Editing a nanobody against a nuclear transport factor 2 family protein

Our target is a nuclear transport factor 2 family protein from Flavobacteriaceae: MKFFASCALLIYTSLCFAQGPAKPISDEILESIKKDVWIPFMEAYDQLDSQKIKSIHTKDIVRQMVDQNKIETGENYLENFGGFLASVKDHGNKLGIAFAILNTAINETEDVAIQTGYYQLSSQNEGDPSLIVRGYGYFNVGLRKENGTWKIWMDSDKHTDISEDDFNNCEIIYKL

Here is the starting nanobody, numbered straight along its chain rather than by an antibody scheme: EVQLVESGGGLVQAGGSLRLSCVASGIDSDDDYMAWYRQPPGNERDWVATIFRWLTIYADSVKGRFTVSRDNAKNTLYLQMNSLEPEDTATYYCWDEFHKIWGQGTLVTVSS

Here is the predicted structure of the unmutated complex.
Amino acid sequence: MKFFASCALLIYTSLCFAQGPAKPISDEILESIKKDVWIPFMEAYDQLDSQKIKSIHTKDIVRQMVDQNKIETGENYLENFGGFLASVKDHGNKLGIAFAILNTAINETEDVAIQTGYYQLSSQNEGDPSLIVRGYGYFNVGLRKENGTWKIWMDSDKHTDISEDDFNNCEIIYKL
Amino acid sequence: EVQLVESGGGLVQAGGSLRLSCVASGIDSDDDYMAWYRQPPGNERDWVATIFRWLTIYADSVKGRFTVSRDNAKNTLYLQMNSLEPEDTATYYCWDEFHKIWGQGTLVTVSS
């Protein structure tokens, strides 16, 4: 009499080793980051406001210029960024920027986040009838709370060749 | 120590083209914001164009005729000037916003 040990090698690989969908980020978190960072960012471009663009960053900001294989840091970077907006203002030009948010990740204590997305950059020379879209970038930003306010502590970006339709078809778009 | 050296200036007929170069030496990290200016004979220095990251912005007088580009491997900023006019006659300077420095300039003369 033979023992049939049916080794049901129950296929442990078929038991839910597929990951479920990632937990969605709460609308409250997205709105708080939008209010503290992305709206002021767009306003700083619209108003050419050097102090506003600097204020949404931490003092120890790390800027990665992917297209250039370079890093700028700290207050020197912020003065350069503010100086750019001031120069555009002095030359009588205008700027605009819009954002598409593709992904958000947040830590358990909800005080550090990473967002990736696209930005749409526009400018208007003196004599142009309106802002003209100049192109798009891809960004990764590190965000953390300082005294209850979200700020950018890391900003990595590069030029990207997406179309206006690609940008406009994103789920989350911020524009003024 | 950082230096900017412009080159490529010269005499050209109206309707012609030139490409100016601005080579940065000793610069490692501050290419993010650079500009071209020009000083016509007997006049003040005028802004021509700016590059910030990948964005380029032009003065109205040169829009559509001049193009700024950058070769990061060579630490070189370029100004391609097409459809030149006698009013483009000037000494052309590059400017580094981070270091607050000018190059020595290169003279462009456009003859009618």

Every structure and every effect on binding here is computed, not measured.

Round 1. When F52L, R53L and I57D go into the starting design, our first parent, predicted binding is greatly weakened. All three sit in CDR2. In the parent, F52 rests on target F81 and F84, I57 meets target F84 and N93, and R53 hydrogen-bonds to target Y77. The variant has no reliable pose to inspect. Putting a carboxylate beside a phenylalanine is plausibly costly, but we cannot separate that from losing the ring or the hydrogen bond.

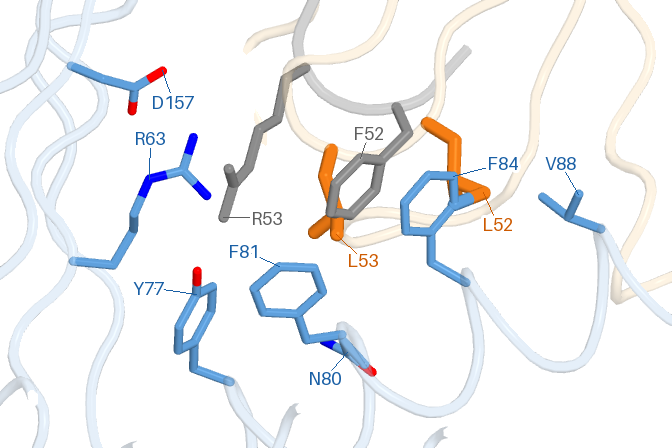
R53L and F52L near target R63, Y77, F81 and F84, with old side chains gray, new ones orange and target residues blue. Only one of the repeated predictions is pictured each time, with dashes for its possible hydrogen bonds; only those that persist from model to model count as bonds in the text.

Round 2. There is reason to expect that S29V with F52V makes binding weaker. Binder position 29, in CDR1, has no stable contact before or after. V52 still reaches target F84 but no longer F81, and a new salt bridge from binder R53 to target D157 does not rescue the design. Valine may simply be too short to span both target rings, and we keep the parent.

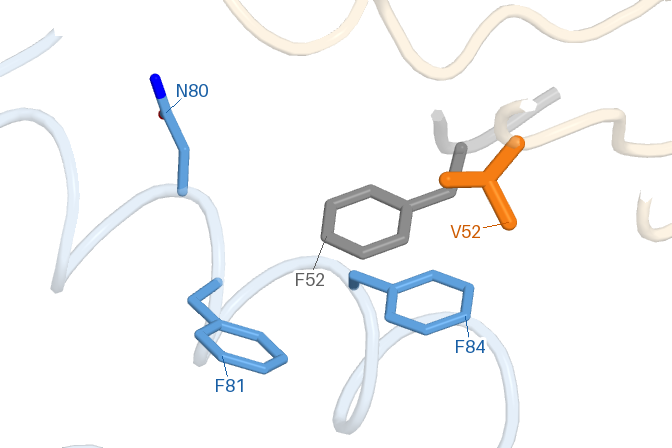
F52V beside target N80, F81 and F84.

Round 3. In silico, W54G, Y58N and F98R together should sharply lower affinity. The parent's W54, in CDR2, lies against target Y119, L121, G135, Y136 and H159, and hydrogen-bonds to Y119. Binder Y58 makes a backbone hydrogen bond with target N125, while F98, in CDR3, touches target N76. The edited nanobody cannot be placed with confidence. Removing the whole indole is the obvious suspect, although the other edits may contribute.

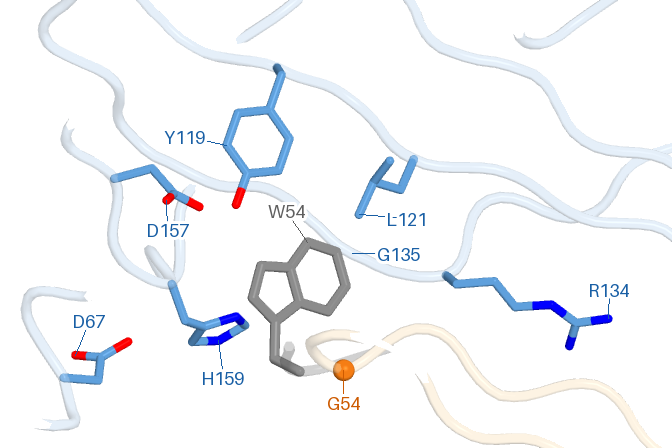
W54G among target Y119, L121, G135 and H159.

Round 4. Relative to the parent, S29D with Y33I probably binds worse, according to the prediction. Both edits are in CDR1. D29 only grazes target K70. I33 keeps the tyrosine's contact with target F84 but has no hydroxyl to bond with target S87, which may be part of the cost. Elsewhere the binder's framework gains contacts with target H91 and N93, while its D32 leaves target M65.

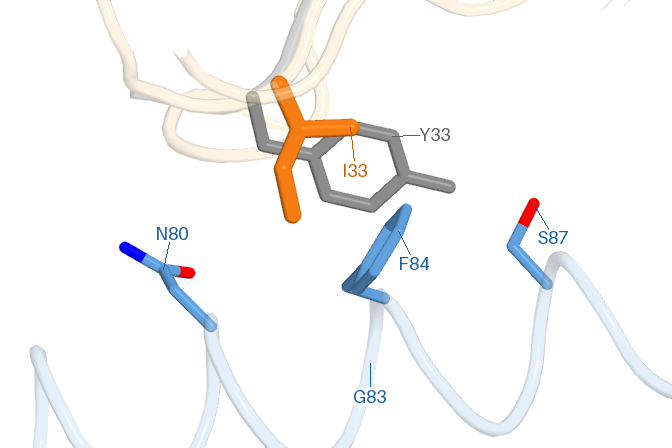
Y33I next to target G83, F84 and S87.

Round 5. When D28W and F52V are introduced into the parent, modelled binding is weakened. In CDR1, D28 brushes target K70, whereas the tryptophan finds no lasting partner. V52 again loses target F81. This time the pose shifts too, and binder Y33 slides from target F84 toward V88 and H91. Both designs carrying F52V fall short, which points toward the valine, though neither tests it alone.

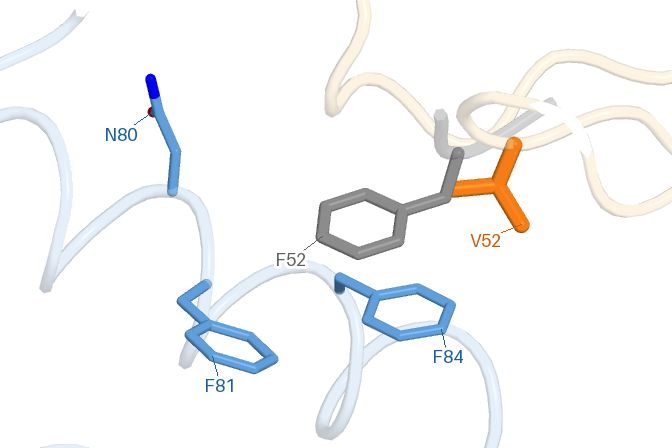
F52V with target N80, F81 and F84.

Round 6. We can expect D31L with F52I to make binding much weaker. The parent's D31, in CDR1, only skims target K70, while F52 sits against the target's paired phenylalanines. No dependable pose emerges for the variant. Isoleucine is hydrophobic but branched, so one reading is that this patch prefers a flat ring to an aliphatic group.

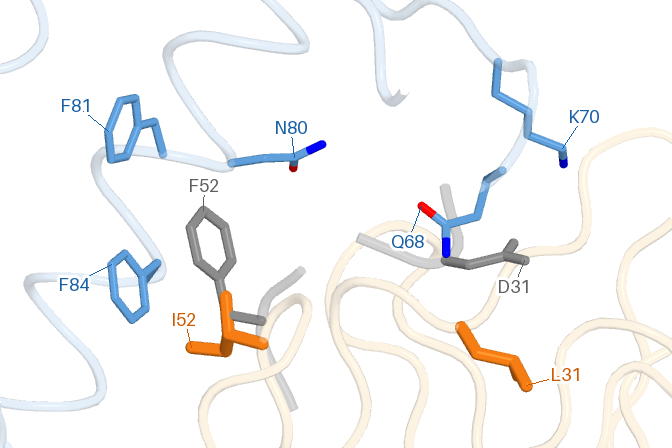
F52I and D31L with target K70, F81 and F84.

Round 7. By computation, W54Y with Y58I should lower affinity a great deal. Tyrosine is still aromatic, but it is smaller and may not cover the surface that W54 occupies between target Y119 and H159. Binder Y58 bonds with target N125 through backbone, so that contact says little about what isoleucine would do. Without a trustworthy pose, we cannot divide the blame.

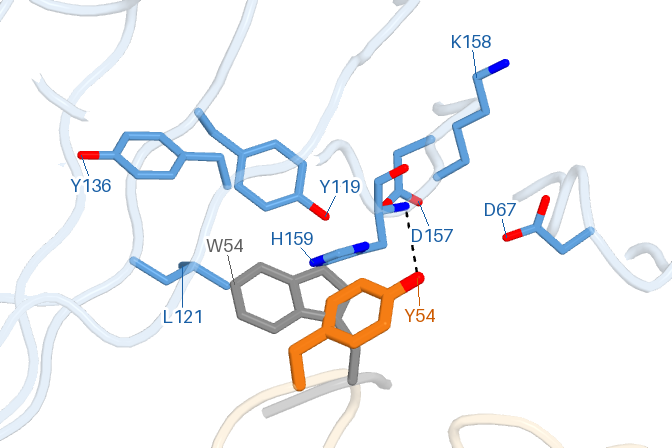
W54Y among target Y119, L121, Y136 and H159.

Round 8. Compared with the parent, D31L with I57P is predicted to bind far worse. The binder gives up D31's glancing contact with target K70 and the isoleucine that lies on target F84 and N93. Proline restricts the backbone and removes an amide hydrogen, so it might distort CDR2. That remains an inference, because the new complex is too uncertain to read.

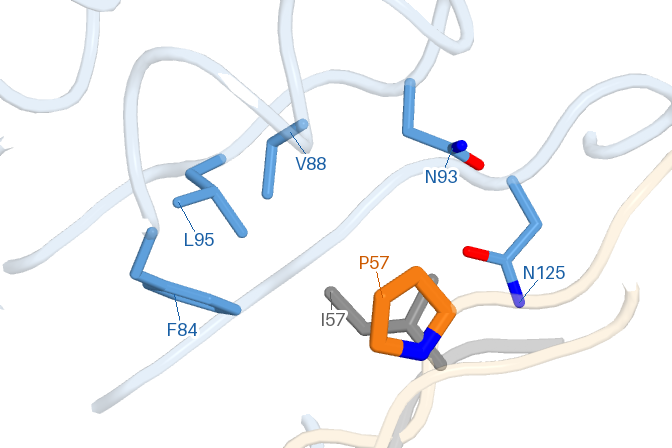
I57P near target F84, V88 and N93.

Round 9. When D32L and I57V enter the parent, computed binding is greatly weakened. In CDR1, D32 forms a salt bridge with target R63 and touches target M65, though it also lies near the target's acidic E72. Leucine cannot keep that bridge, and valine shortens the binder's reach toward target F84. Either could matter, and there is no convincing pose to settle it.

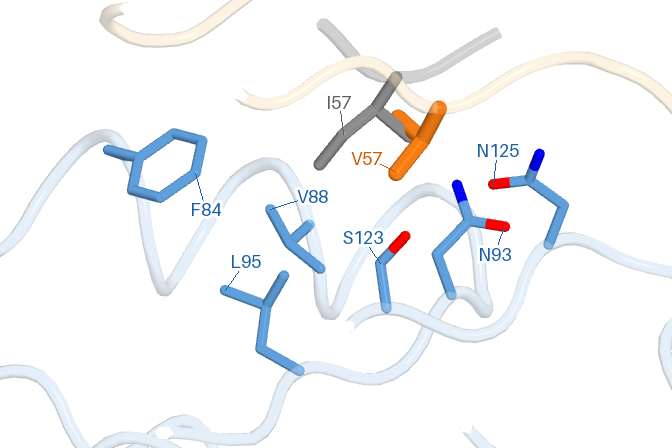
I57V near target F84, V88, N93 and L95.

Round 10. There is reason to expect that F52R with L55D makes binding far weaker. In the parent, F52 covers target F81 and F84, and its CDR2 neighbour L55 leans on target L121 and R134. We might imagine aspartate pairing with that arginine, but the variant finds no well-defined pose. Both edits put charges where nonpolar side chains were packed, and stripping water from those charges is probably expensive.

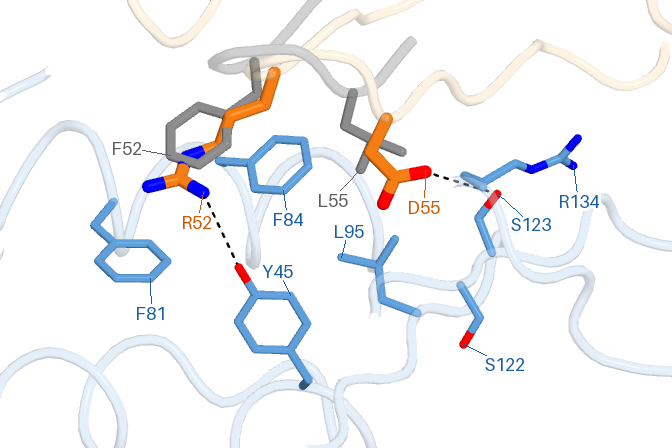
F52R and L55D with target F81, F84 and R134.

Round 11. In silico, Y33R with T50S should reduce affinity severely. Binder Y33 offers a ring to target F84 and a hydrogen bond to target S87, whereas T50, in CDR2, has only faint contact with target F84 and H91. We have no reliable new contacts to compare. Trading the ring for a flexible, charged side chain seems the likelier problem. The starting design remains our parent.

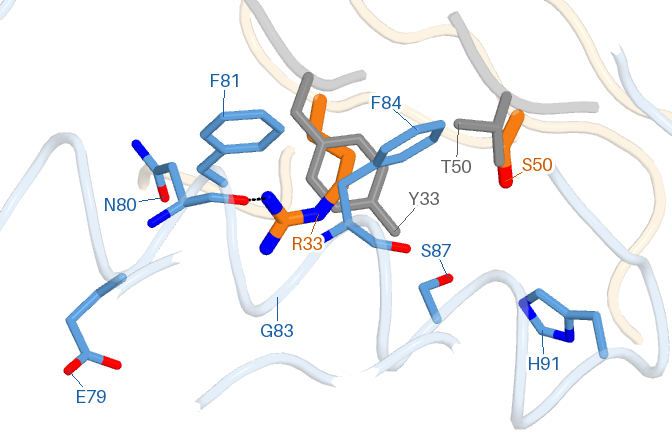
Y33R and T50S with target F84, S87 and H91.

Round 12. Relative to the parent, a design with F52L, Y58K and F98L is expected to bind worse. Each edit removes an aromatic ring, including the one against target F81 and F84 and the one against target N76. Its placement on the target is uncertain. The result fits a preference for a ring at binder position 52, without isolating that effect.

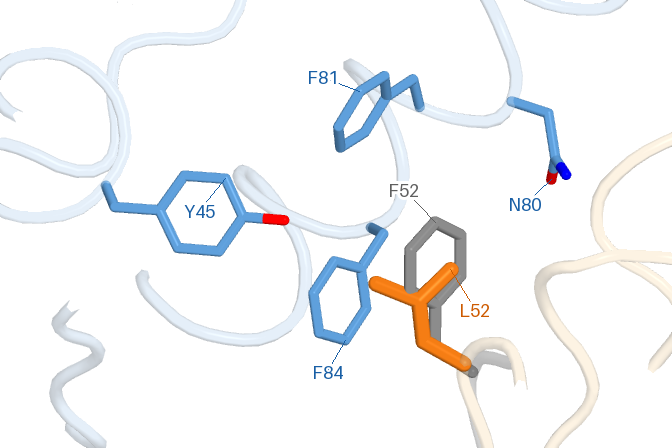
F52L beside target Y45, F81 and F84.

Round 13. When Y33W and F52H are introduced into the parent, predicted binding is greatly improved. W33 gives up the tyrosine's hydrogen bond but spreads along the target helix, over N80, G83, F84 and S87. H52 keeps contact with both target F81 and F84, suggesting that a flat ring can serve here even when it is more polar. Framework D60 also trades its contact with target E126 for a hydrogen bond to target N125. The broader indole is an appealing explanation, but the credit belongs to the pair, and we carry both forward.

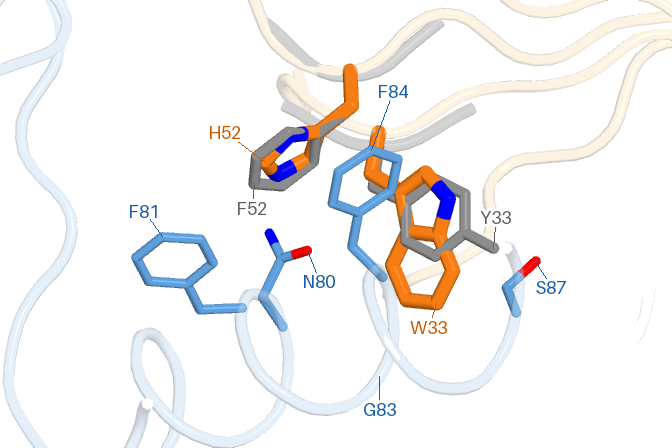
Y33W and F52H against target N80, F81, G83, F84 and S87.

Round 14. We have reason to expect that D30L, D32P and I57L make binding stronger. In CDR1, L30 loses the aspartate's hydrogen bond to target Q68 and just brushes target K70. P32 rests on target M65 and K70, shedding both the salt bridge with target R63 and the like charge near target E72. So that bridge is dispensable here. L57 keeps target F84 and exchanges target N93 for V88, a more natural partner for a nonpolar side chain. Better packing and less repulsion may outweigh the lost polar bonds, and all three edits join the parent.

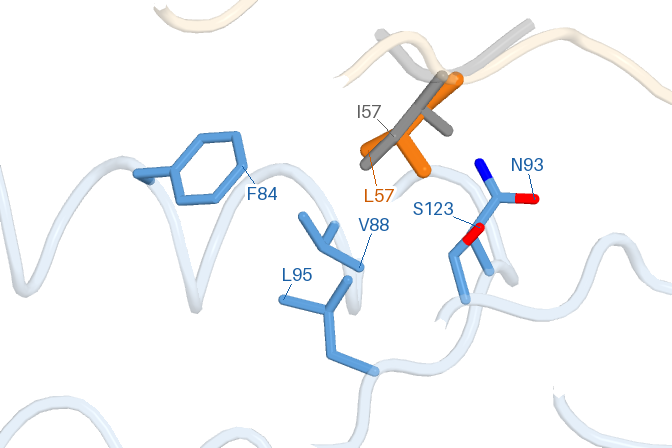
I57L beside target F84, V88 and N93.

Round 15. By computation, S29T with P32Y should lower affinity. T29 loses the serine's light touch on target Q68 and K70. Y32 reaches target E72, Y77 and N80, but leaves M65 and K70, where the proline sat. Hydrogen bonds appear elsewhere, including one from binder W33 to the backbone of target N80, so the contacts do not readily explain the loss. Proline's compact, rigid shape may be worth more, and the parent stays.

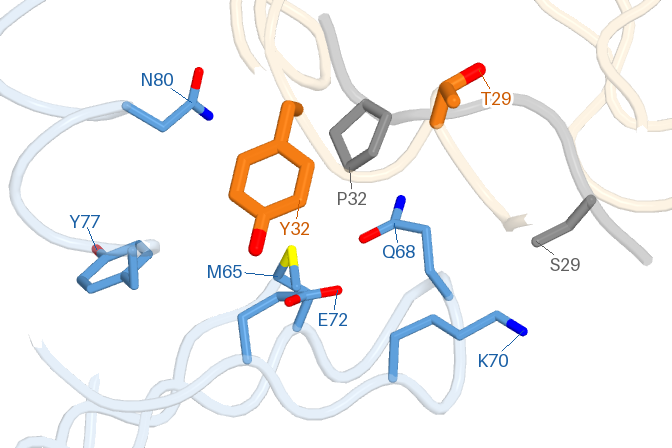
P32Y and S29T with target M65, K70, E72, Y77 and N80.

Round 16. Against the parent, W54Y with L57S is predicted to bind far worse. The nanobody adopts a different pose. Y54 leaves the tryptophan's site around target Y119, L121 and H159 to hydrogen-bond with target R63 and Y77. S57 bonds to the backbone of target R134, away from target F84 and V88. These polar contacts apparently cannot replace the hydrophobic packing of CDR2, and neither edit is kept.

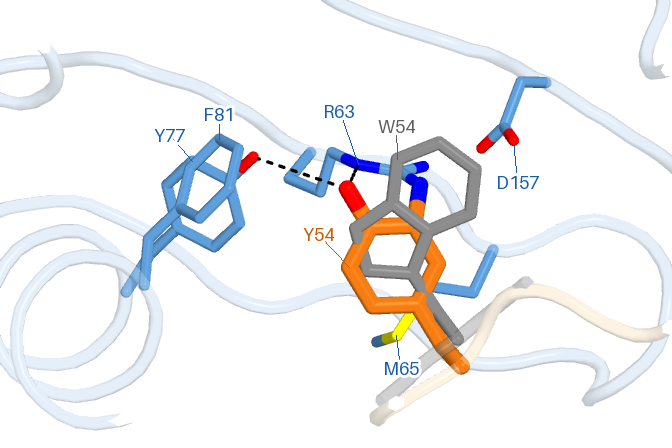
W54Y, with the old binder laid onto the new pose, near target R63, M65 and Y77.

Round 17. When E97G and F98D go into the parent's CDR3, modelled binding is improved. In this parent, F98 only skims target E72, N76 and N80, and E97 has no persistent contact. D98 now sits against target N80 and hydrogen-bonds to it, despite the like charge of target E72 nearby. G97 scarcely meets N80 but may give the loop room to adjust. Binder S29 and L30 gain backbone hydrogen bonds with target K70 and Q68, while W54 loses its hydrogen bond to target Y119. Both edits go forward, their shares unresolved.

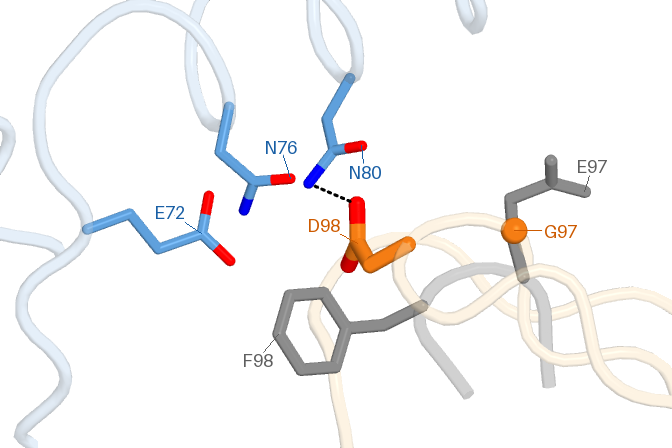
F98D and E97G near target E72, N76 and N80.

Round 18. There is reason to expect that D31S with A59I makes binding neither appreciably stronger nor weaker. Here the parent's D31 forms a salt bridge with target K70 but also lies close to target E72. Serine loses attraction and repulsion together, and perhaps they cancel. Binder position 59, in CDR2, makes no regular contact either way. The S29 backbone bond to target K70 and the D98 bond to target N80 also disappear, without evident net cost. We keep the parent.

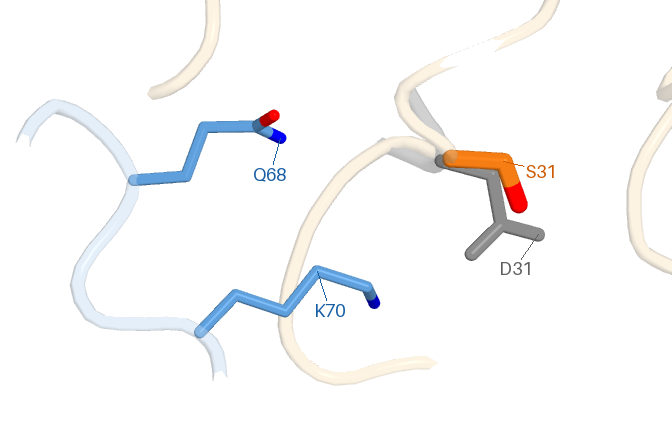
D31S near target Q68 and K70.

Our best design is therefore the one from round 17. It carries D30L, D32P, W33 in place of Y33, F52H, I57L, E97G and F98D, and is predicted to bind far better than the start, with a confidently modelled interface.

Its sequence is: EVQLVESGGGLVQAGGSLRLSCVASGIDSLDPWMAWYRQPPGNERDWVATIHRWLTLYADSVKGRFTVSRDNAKNTLYLQMNSLEPEDTATYYCWDGDHKIWGQGTLVTVSS

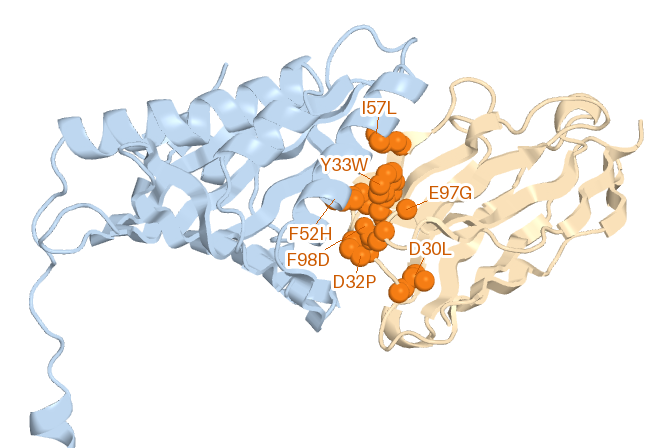
The final complex, with the target pale blue, the binder pale orange and side chains that differ from the start as orange spheres.

So what does this target want from a binder? The predictions favor rings and nonpolar side chains around target F84: a broad tryptophan at binder position 33, a flat ring such as histidine at 52, and leucine at 57 reaching target V88. They also favor keeping binder W54 and L55 on the target strands around Y119, L121, R134 and H159. Since edits always came in groups, these preferences are inferred from combinations.

Around that core, the predictions favor a compact proline at binder position 32 against target M65 and K70, and a small hydrogen-bonding residue at 98, with glycine before it, facing target N80. The binder's framework adds W47 against target H91 and K63 paired with target D128, though neither was varied. Individual salt bridges from CDR1 appear negotiable.

What the predictions disfavor are designs that shrink binder W54, replace the rings at 33 or 52 with aliphatic or charged side chains, put a charge at 55, or put a polar residue or proline at 57. New contacts at the rim do not appear to make up for losing that packed core.